User: The target is a tail assembly chaperone from Haematobacter.
Target sequence: MDLRGIKRDTSIAQEGQWVKAVPNFEDAEFLVRGWASPKVLAYRSRLERLAPRKDRNADGSIKEAARMRIVAEVLAGVVLLDWRNIGDGGEPLEYSQELAAKIFADPDFVMFTDAVLWASNQVDAQSFMSEQDEGNS
Starting nanobody, numbered sequentially: QVQLVESGGGLVQAGDSLRLSCAASGRYSDIEIMGWFRQAPGKERERVASISMWLGITDYADSVKGRFTISRDNAKRTLYLQMNTLKPEDTAVYYCAALVGGITIYWGQGTQVTVSS

The predicted pose of the binder on its target:
């Protein structure tokens, strides 16, 4: 078996990538890991395994409200690593994990959550088109 | 292991529609992202559309936005690409791909789409 054609380049997705031109946040930049990256998957899997029975449907799947809480926790904990050009009322807002967690938990800021998810998806999409995958059909 | 088999390609006229299918077998529930890619002769493979299986987020290359739609049927373990208003520049071999476990990418063998003027 030849491993060259089946291996994803995970270096970009694991270390995070700066993403620009994010819809509705065009002046901002986000440093994010991909939602499907190995480190994010490990974090997601832990949170999903720890979900209590009350957060689960009869078939064992996680209820939608609990899924959204998990999304917020994953974004704050392991996906969003930094930002640039984010402000509040004209004042620049310095990145911190604690501040990000508050924003992701606040339904008034769903557009920010959507922006970070979009950026994370861009990182995942780029890993399919890895620079090391040249010549692979 | 995941196996992917594309179908639905063919020769069509500009402006026509075509629907590609990708049947997935094996560890379907472990797939994080599925997508359609294409490679025209002498060009690099490029992403056409993708869908995050967990989040449901779709994404499209600018060249196909508004014309192509990615979708899936989890019960049938099938990924679709509805291609409307086809153009000659859409001519390529189309590949289905799946990312499993955040590390391994599985590819189908490809299906040819040819759009004549």
């Amino acid at each position: 078996m030849d491993l060259r054609g089946i291996k994803r380049d995970t270096s970009i997705a694991q270390e995070g990538q700066w993403v620009k031109a994010v819809p509705n946040f065009e002046d901002a930049e986000f440093l994010v890991r991909g939602w499907a990256s190995p480190k994010v998957l490990a974090y997601r899997s832990r949170l999903e395994r720890l979900a209590p029975r009350k957060d689960r449907n009869a078939d064992g799947s996680i209820k939608e409200a609990a899924r959204m809480r998990i999304v917020a926790e994953v974004l704050a904990g392991v996906v969003l690593l930094d930002w640039r050009n984010i402000g509040d009322g004209g004042e620049p807002l310095e990145y911190s994990q604690e501040l990000a967690a508050k924003i992701f938990a606040d339904p008034d800021f769903v557009m920010f959550t959507d922006a970070v998810l979009w950026a994370s998806n861009q990182v995942d999409a780029q890993s399919f088109m890895s620079e090391q995958d040249e010549g692979n059909s | 292991q995941v196996q992917l088999v594309e179908s639905g390609g063919g020769l069509v006229q500009a402006g026509d529609s075509l629907r590609l299918s990708c049947a997935a077998s094996g560890r379907y529930s472990d797939i994080e992202i599925m997508g359609w890619f294409r490679q025209a002769p002498g060009k690099e493979r490029e992403r056409v559309a993708s869908i995050s299986m967990w989040l449901g987020i779709t994404d499209y290359a600018d060249s196909v936005k508004g014309r192509f739609t990615i979708s899936r049927d989890n019960a049938k373990r099938t990924l679709y690409l509805q291609m409307n208003t086809l153009k000659p520049e859409d001519t390529a071999v189309y590949y289905c791909a799946a990312l499993v476990g955040g590390i391994t990418i599985y590819w189908g063998q490809g299906t040819q789409v040819t759009v004549s003027s």
All structures and binding outcomes here are computed predictions, not laboratory measurements.

The first trial is D59R/A97V. Binder D59 in CDR2 hydrogen-bonds to target Q122, and A97 in CDR3 packs against target F128. Should we expect worse binding than at the start?

Reply: Yes, the prediction is worse. R59 hydrogen-bonds to target N121 and Q122 and reaches W118, while V97 stays on F128, but the pose shifts. Either larger side chain might displace the binder.

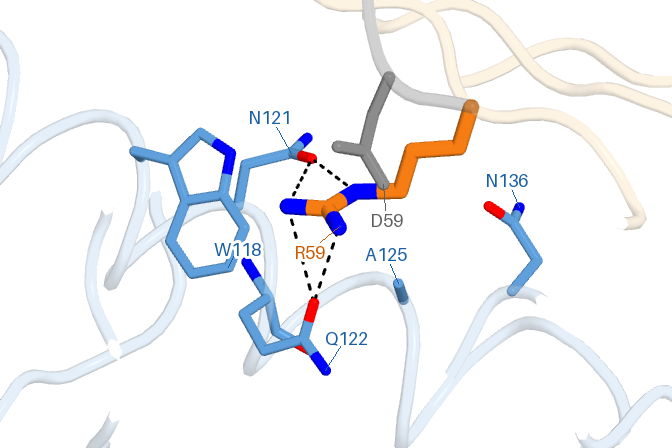
D59R near target W118, N121 and Q122, with the old side chain gray, the new one orange and target residues blue. Only one of the repeated predictions is pictured each time, with dashes for its possible hydrogen bonds; the text follows the consensus of the predictions, so the two can differ.

User: Next is I33H/I57L. I33 in CDR1 touches target A36, D124 and F128; I57 in CDR2 touches target N121. Better, worse or tie?

Reply: Worse, as predicted. H33 hydrogen-bonds to target D124 but leaves A36, and L57 adds target W118. Histidine may suit this partly hydrophobic spot poorly, though the trial cannot separate the edits.

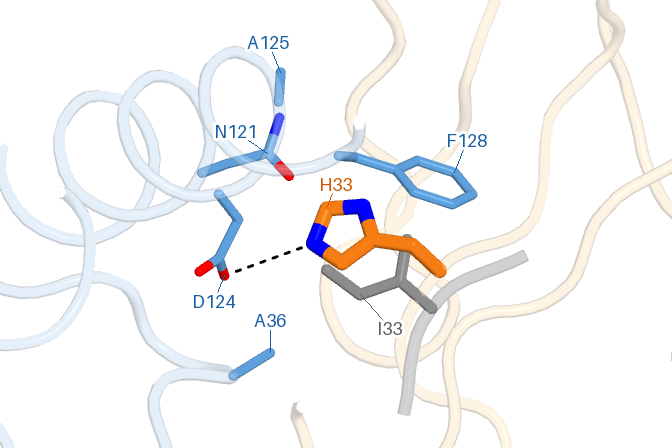
I33H with target A36, D124 and F128.

User: G102 in CDR3 hydrogen-bonds through its backbone to target R8. Does G102Q make the binder less effective?

Reply: Yes, far less in the prediction, with no reliable binding pose. Glutamine may be too large here.

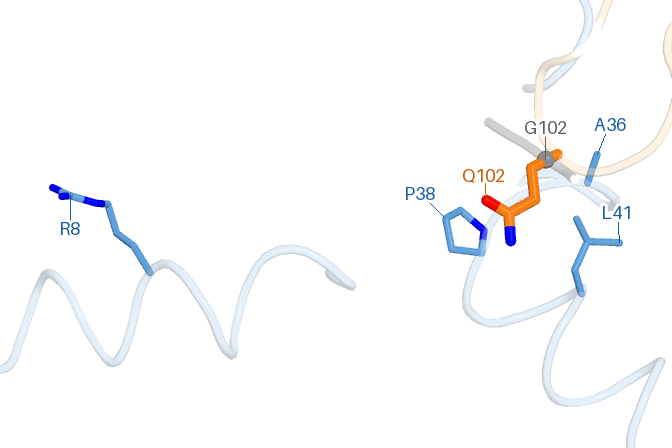
G102Q with target R8, P38 and L41.

User: L99 in CDR3 lies against target R8 and F128. Should L99V bind worse?

Reply: Yes, it is predicted to be far worse, and its placement becomes uncertain. Shorter valine probably cannot span both partners.

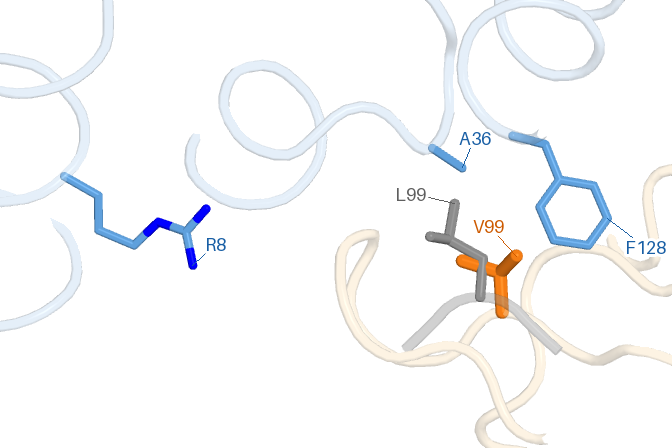
L99V with target R8, A36 and F128.

User: A97D replaces the alanine on target F128. How would you tag it?

Reply: Far worse, computationally, with no convincing complex. Burying a negative charge against an aromatic ring is probably costly.

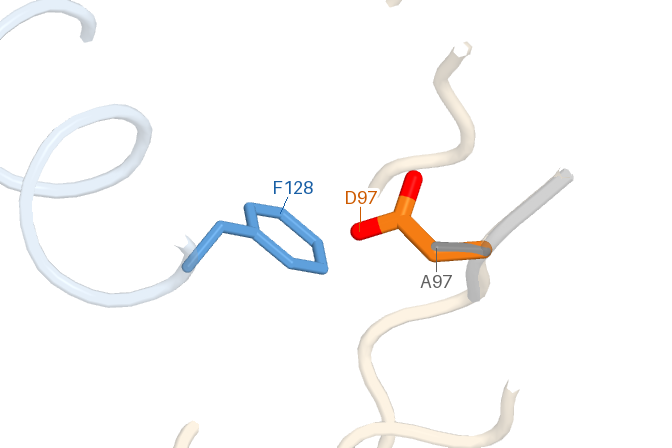
A97D, laid onto the earlier design's pose, beside target F128.

User: Does G102L, at the glycine bonded to target R8, weaken binding?

Reply: Yes, greatly, by prediction, and again the binder finds no dependable pose. Polar glutamine and hydrophobic leucine fare alike, which suggests a size limit.

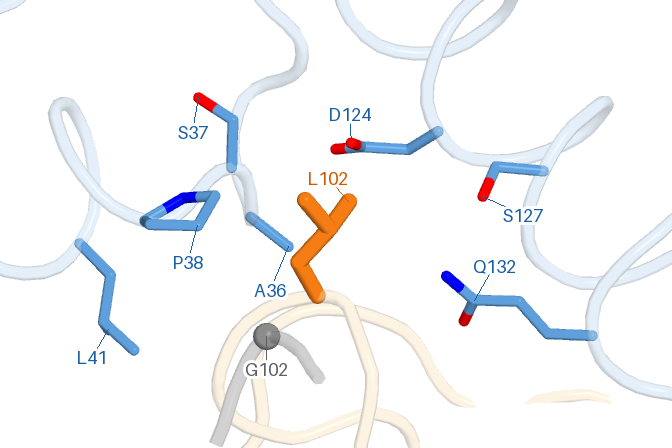
G102L with target A36, S37, P38 and L41.

User: Would I57L alone, at the contact with target N121, bind worse?

Reply: No, it is expected to bind far better and becomes the current lead. L57 touches target L117 as well as N121. Binder T58 gains a backbone hydrogen bond to N121, and D59 packs against target A125. Moving the side chain's branch outward seems to seat CDR2 better on this helix. It also points to I33H as the liability in the earlier pair.

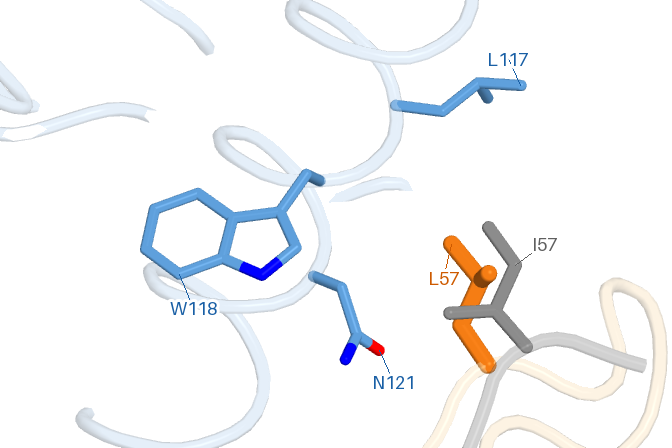
I57L with target L117, W118 and N121.

User: S52 in CDR2 only grazes target W35 and N121. Is S52N better, worse or a tie?

Reply: Better in the prediction, so it joins I57L in the current lead. N52 also brushes target D124, while binder E32 leaves target A36. These faint contacts do not explain the gain.

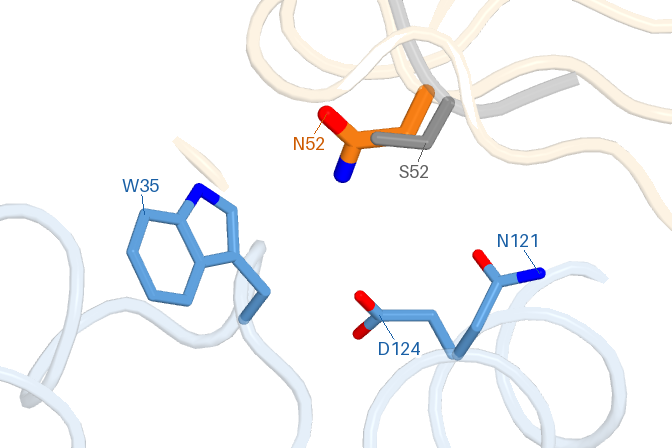
S52N with target W35, N121 and D124.

User: I105 in CDR3 rests on target F128. Does I105T reduce binding?

Reply: No, predicted binding is about equal, and the current lead stays. T105 merely skims target F128 and E131, while binder E32 regains target A36. This side chain's packing seems dispensable in this design.

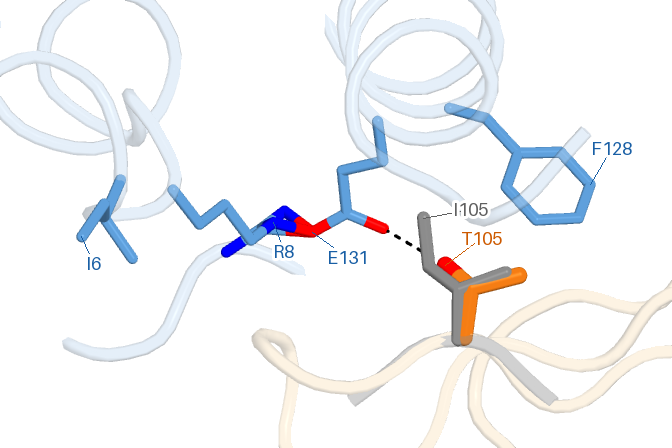
I105T with target I6, R8, F128 and E131.

User: I103 in CDR3 pairs backbone to backbone with target R8 and touches P38. Should I103V bind worse than the current lead?

Reply: No, it should be about the same, by prediction, and is not kept. V103 loses target P38 but retains the backbone bond, which is probably what matters more.

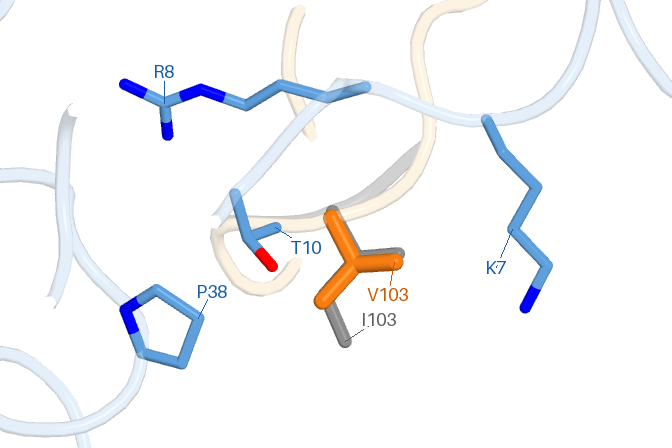
I103V with target K7, R8 and P38.

User: L55 in CDR2 packs against target W35 and L117. Which tag does L55F get?

Reply: Worse, as modelled. F55 adds target V71, but neighboring binder W54 loses its hydrogen bonds to target E48 and R67. The ring may push that neighbor out of place.

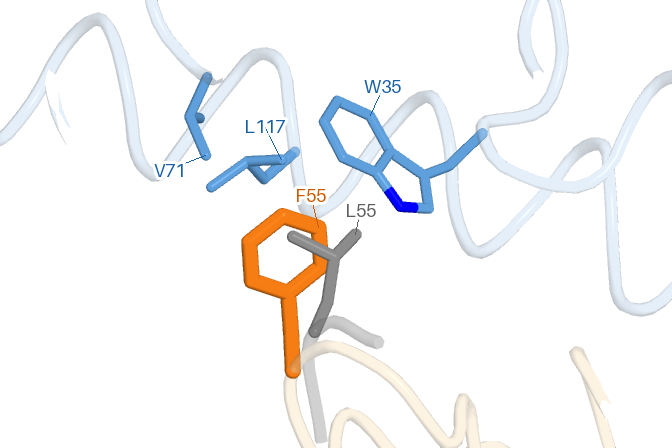
L55F with target W35, V71 and L117.

User: Now W54Y/G102A. W54 in CDR2 touches target W35, R44, R67, I70 and V71 and hydrogen-bonds to E48 and the R67 region through a backbone bond. G102 has its backbone bond to target R8. Is the pair less effective?

Reply: No, it is predicted to be more effective, and both edits enter the current lead. Y54 gives up target I70 and V71, but keeps both hydrogen bonds and packs against E48. A102 keeps its bond and touches target S37, P38 and L41, so a methyl apparently fits where larger groups do not. Binder I103, T104 and Y106 gain contacts with target K7, G5 and R4, respectively. Neither edit can be credited alone.

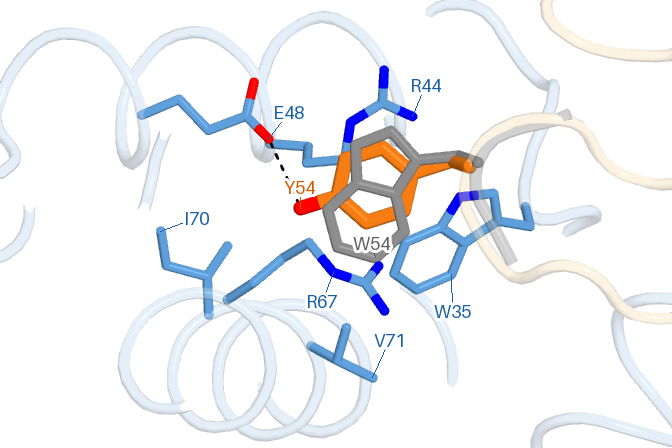
W54Y with target W35, R44, E48 and R67.

User: Should L99F, replacing the leucine on target R8 and F128, bind worse?

Reply: Yes, the prediction is worse. F99 keeps target F128 but loses R8, the pose moves, and binder A97 comes off F128. The ring is probably too bulky for leucine's space.

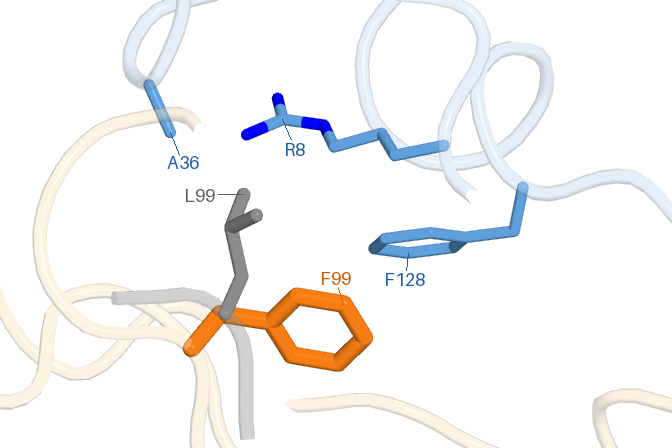
L99F with target R8, A36 and F128.

User: Tag I33V/I105V. I33 touches target A36, D124 and F128. I105 touches target R8 and F128 and pairs with the backbone of I6.

Reply: Far worse, by prediction. Both valines retain only target F128, the pose shifts, and binder T58 loses its bond to target N121. Shortening two side chains around F128 may loosen the fit. The earlier I105T tie casts suspicion on I33V, but neither valine is tried alone.

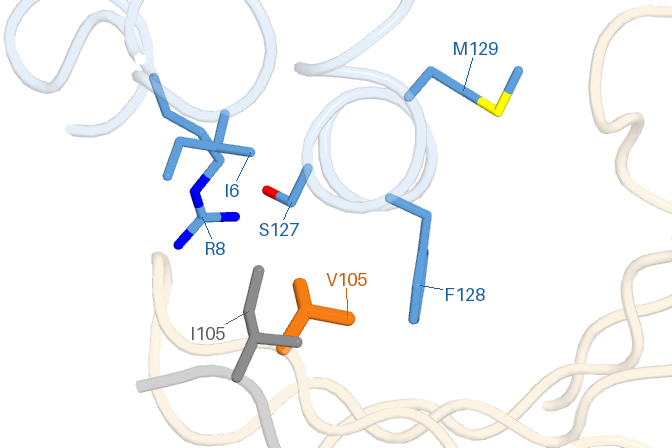
I105V with target I6, R8 and F128.

User: L57 touches target L117 and N121, and T58's backbone bonds to N121. Does L57I/T58I make binding less effective?

Reply: Yes, less effective as computed. I57 keeps both partners, but I58 makes no lasting contact, and binder R47 and D59 leave target A125. This fits the earlier preference for leucine at 57, though T58I may contribute.

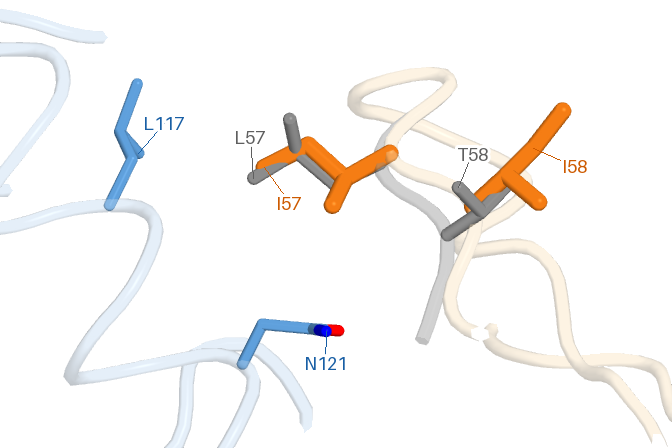
L57I/T58I with target L117 and N121.

User: Would L99I, again at the contact with target R8 and F128, bind worse?

Reply: Yes, it is expected to. I99 keeps both contacts, although binder I103 loses target K7. With valine, phenylalanine and isoleucine all falling short, leucine's particular shape seems to matter.

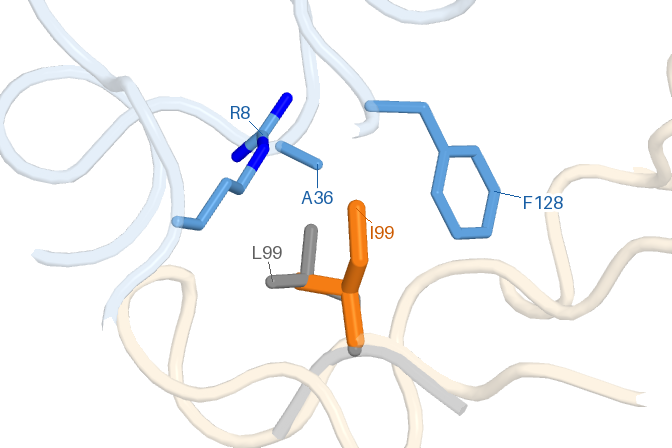
L99I with target R8, A36 and F128.

User: E32 in CDR1 forms a salt bridge with target R44, and A97 sits on target F128. Is E32V/A97V better, worse or a tie?

Reply: Worse in the prediction. V32 trades the salt bridge for packing against target A36 and L41, while V97 stays on F128. The lost charge pair is a plausible cause, but A97V appears in two losing pairs and may share the blame.

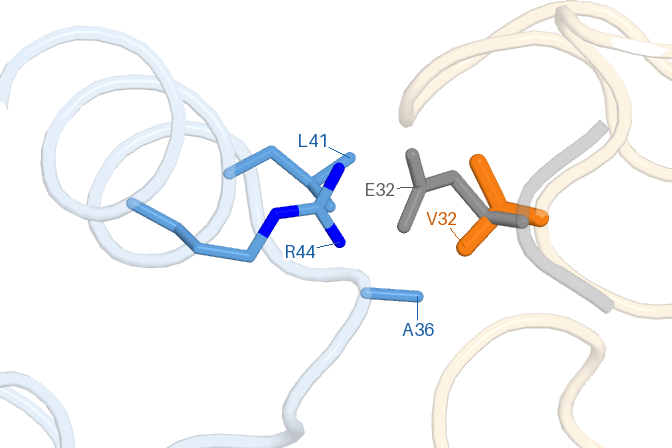
E32V with target A36, L41 and R44.

User: Y106 in CDR3 lies against target R4 and G5. Does Y106T weaken binding?

Reply: No, predicted binding is about the same, so the current lead stands. T106 has no persistent contact, but binder W107 gains a hydrogen bond to the backbone of target G5, which may compensate.

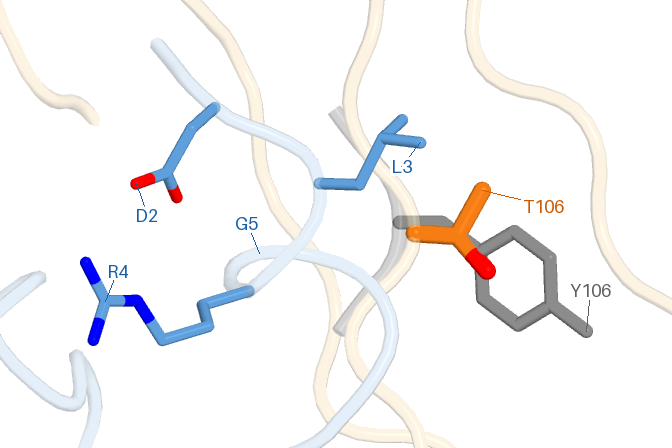
Y106T with target L3, R4 and G5.

User: Which design is best overall, and what does this target want?

Reply: The best carries S52N/W54Y/I57L/G102A. It is predicted to bind far better than the start, with a confidently modelled interface.
Final sequence: QVQLVESGGGLVQAGDSLRLSCAASGRYSDIEIMGWFRQAPGKERERVASINMYLGLTDYADSVKGRFTISRDNAKRTLYLQMNTLKPEDTAVYYCAALVGAITIYWGQGTQVTVSS

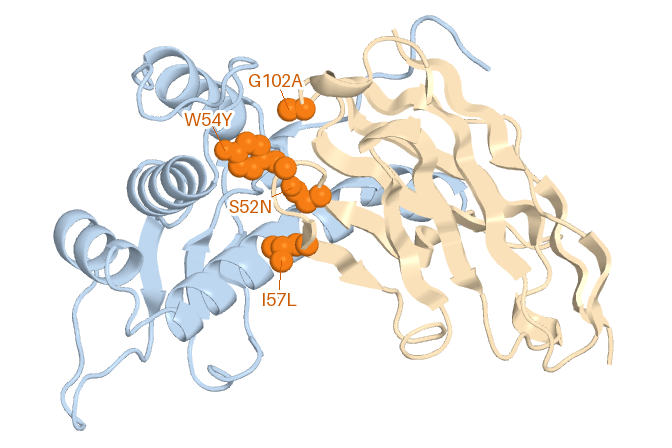
The final complex, with the target pale blue, the binder pale orange and side chains that differ from the start as orange spheres.

The predictions favor closely fitted nonpolar side chains around target F128: isoleucine at binder 33, alanine at 97 and leucine at 99, alongside framework F37. CDR3 grips the target's N-terminal loop through backbone bonds from 102 and 103 to R8 and from 105 to I6. Position 102 needs to stay small, whereas 103, 105 and 106 each tolerate a smaller side chain in a single edit.

In CDR2, they favor asparagine at 52, an aromatic at 54 that can hydrogen-bond to target E48, and leucines at 55 and 57 against target L117. The leading design also retains T58's backbone bond to target N121, D59's bond to target Q122 and E32's salt bridge with target R44, though these residues are only ever changed in pairs of edits.

They disfavor bulk at 55 or 102, a negative charge at 97 and every replacement tried for L99. Added contacts count for little when they come with a shifted pose or broken hydrogen bonds nearby.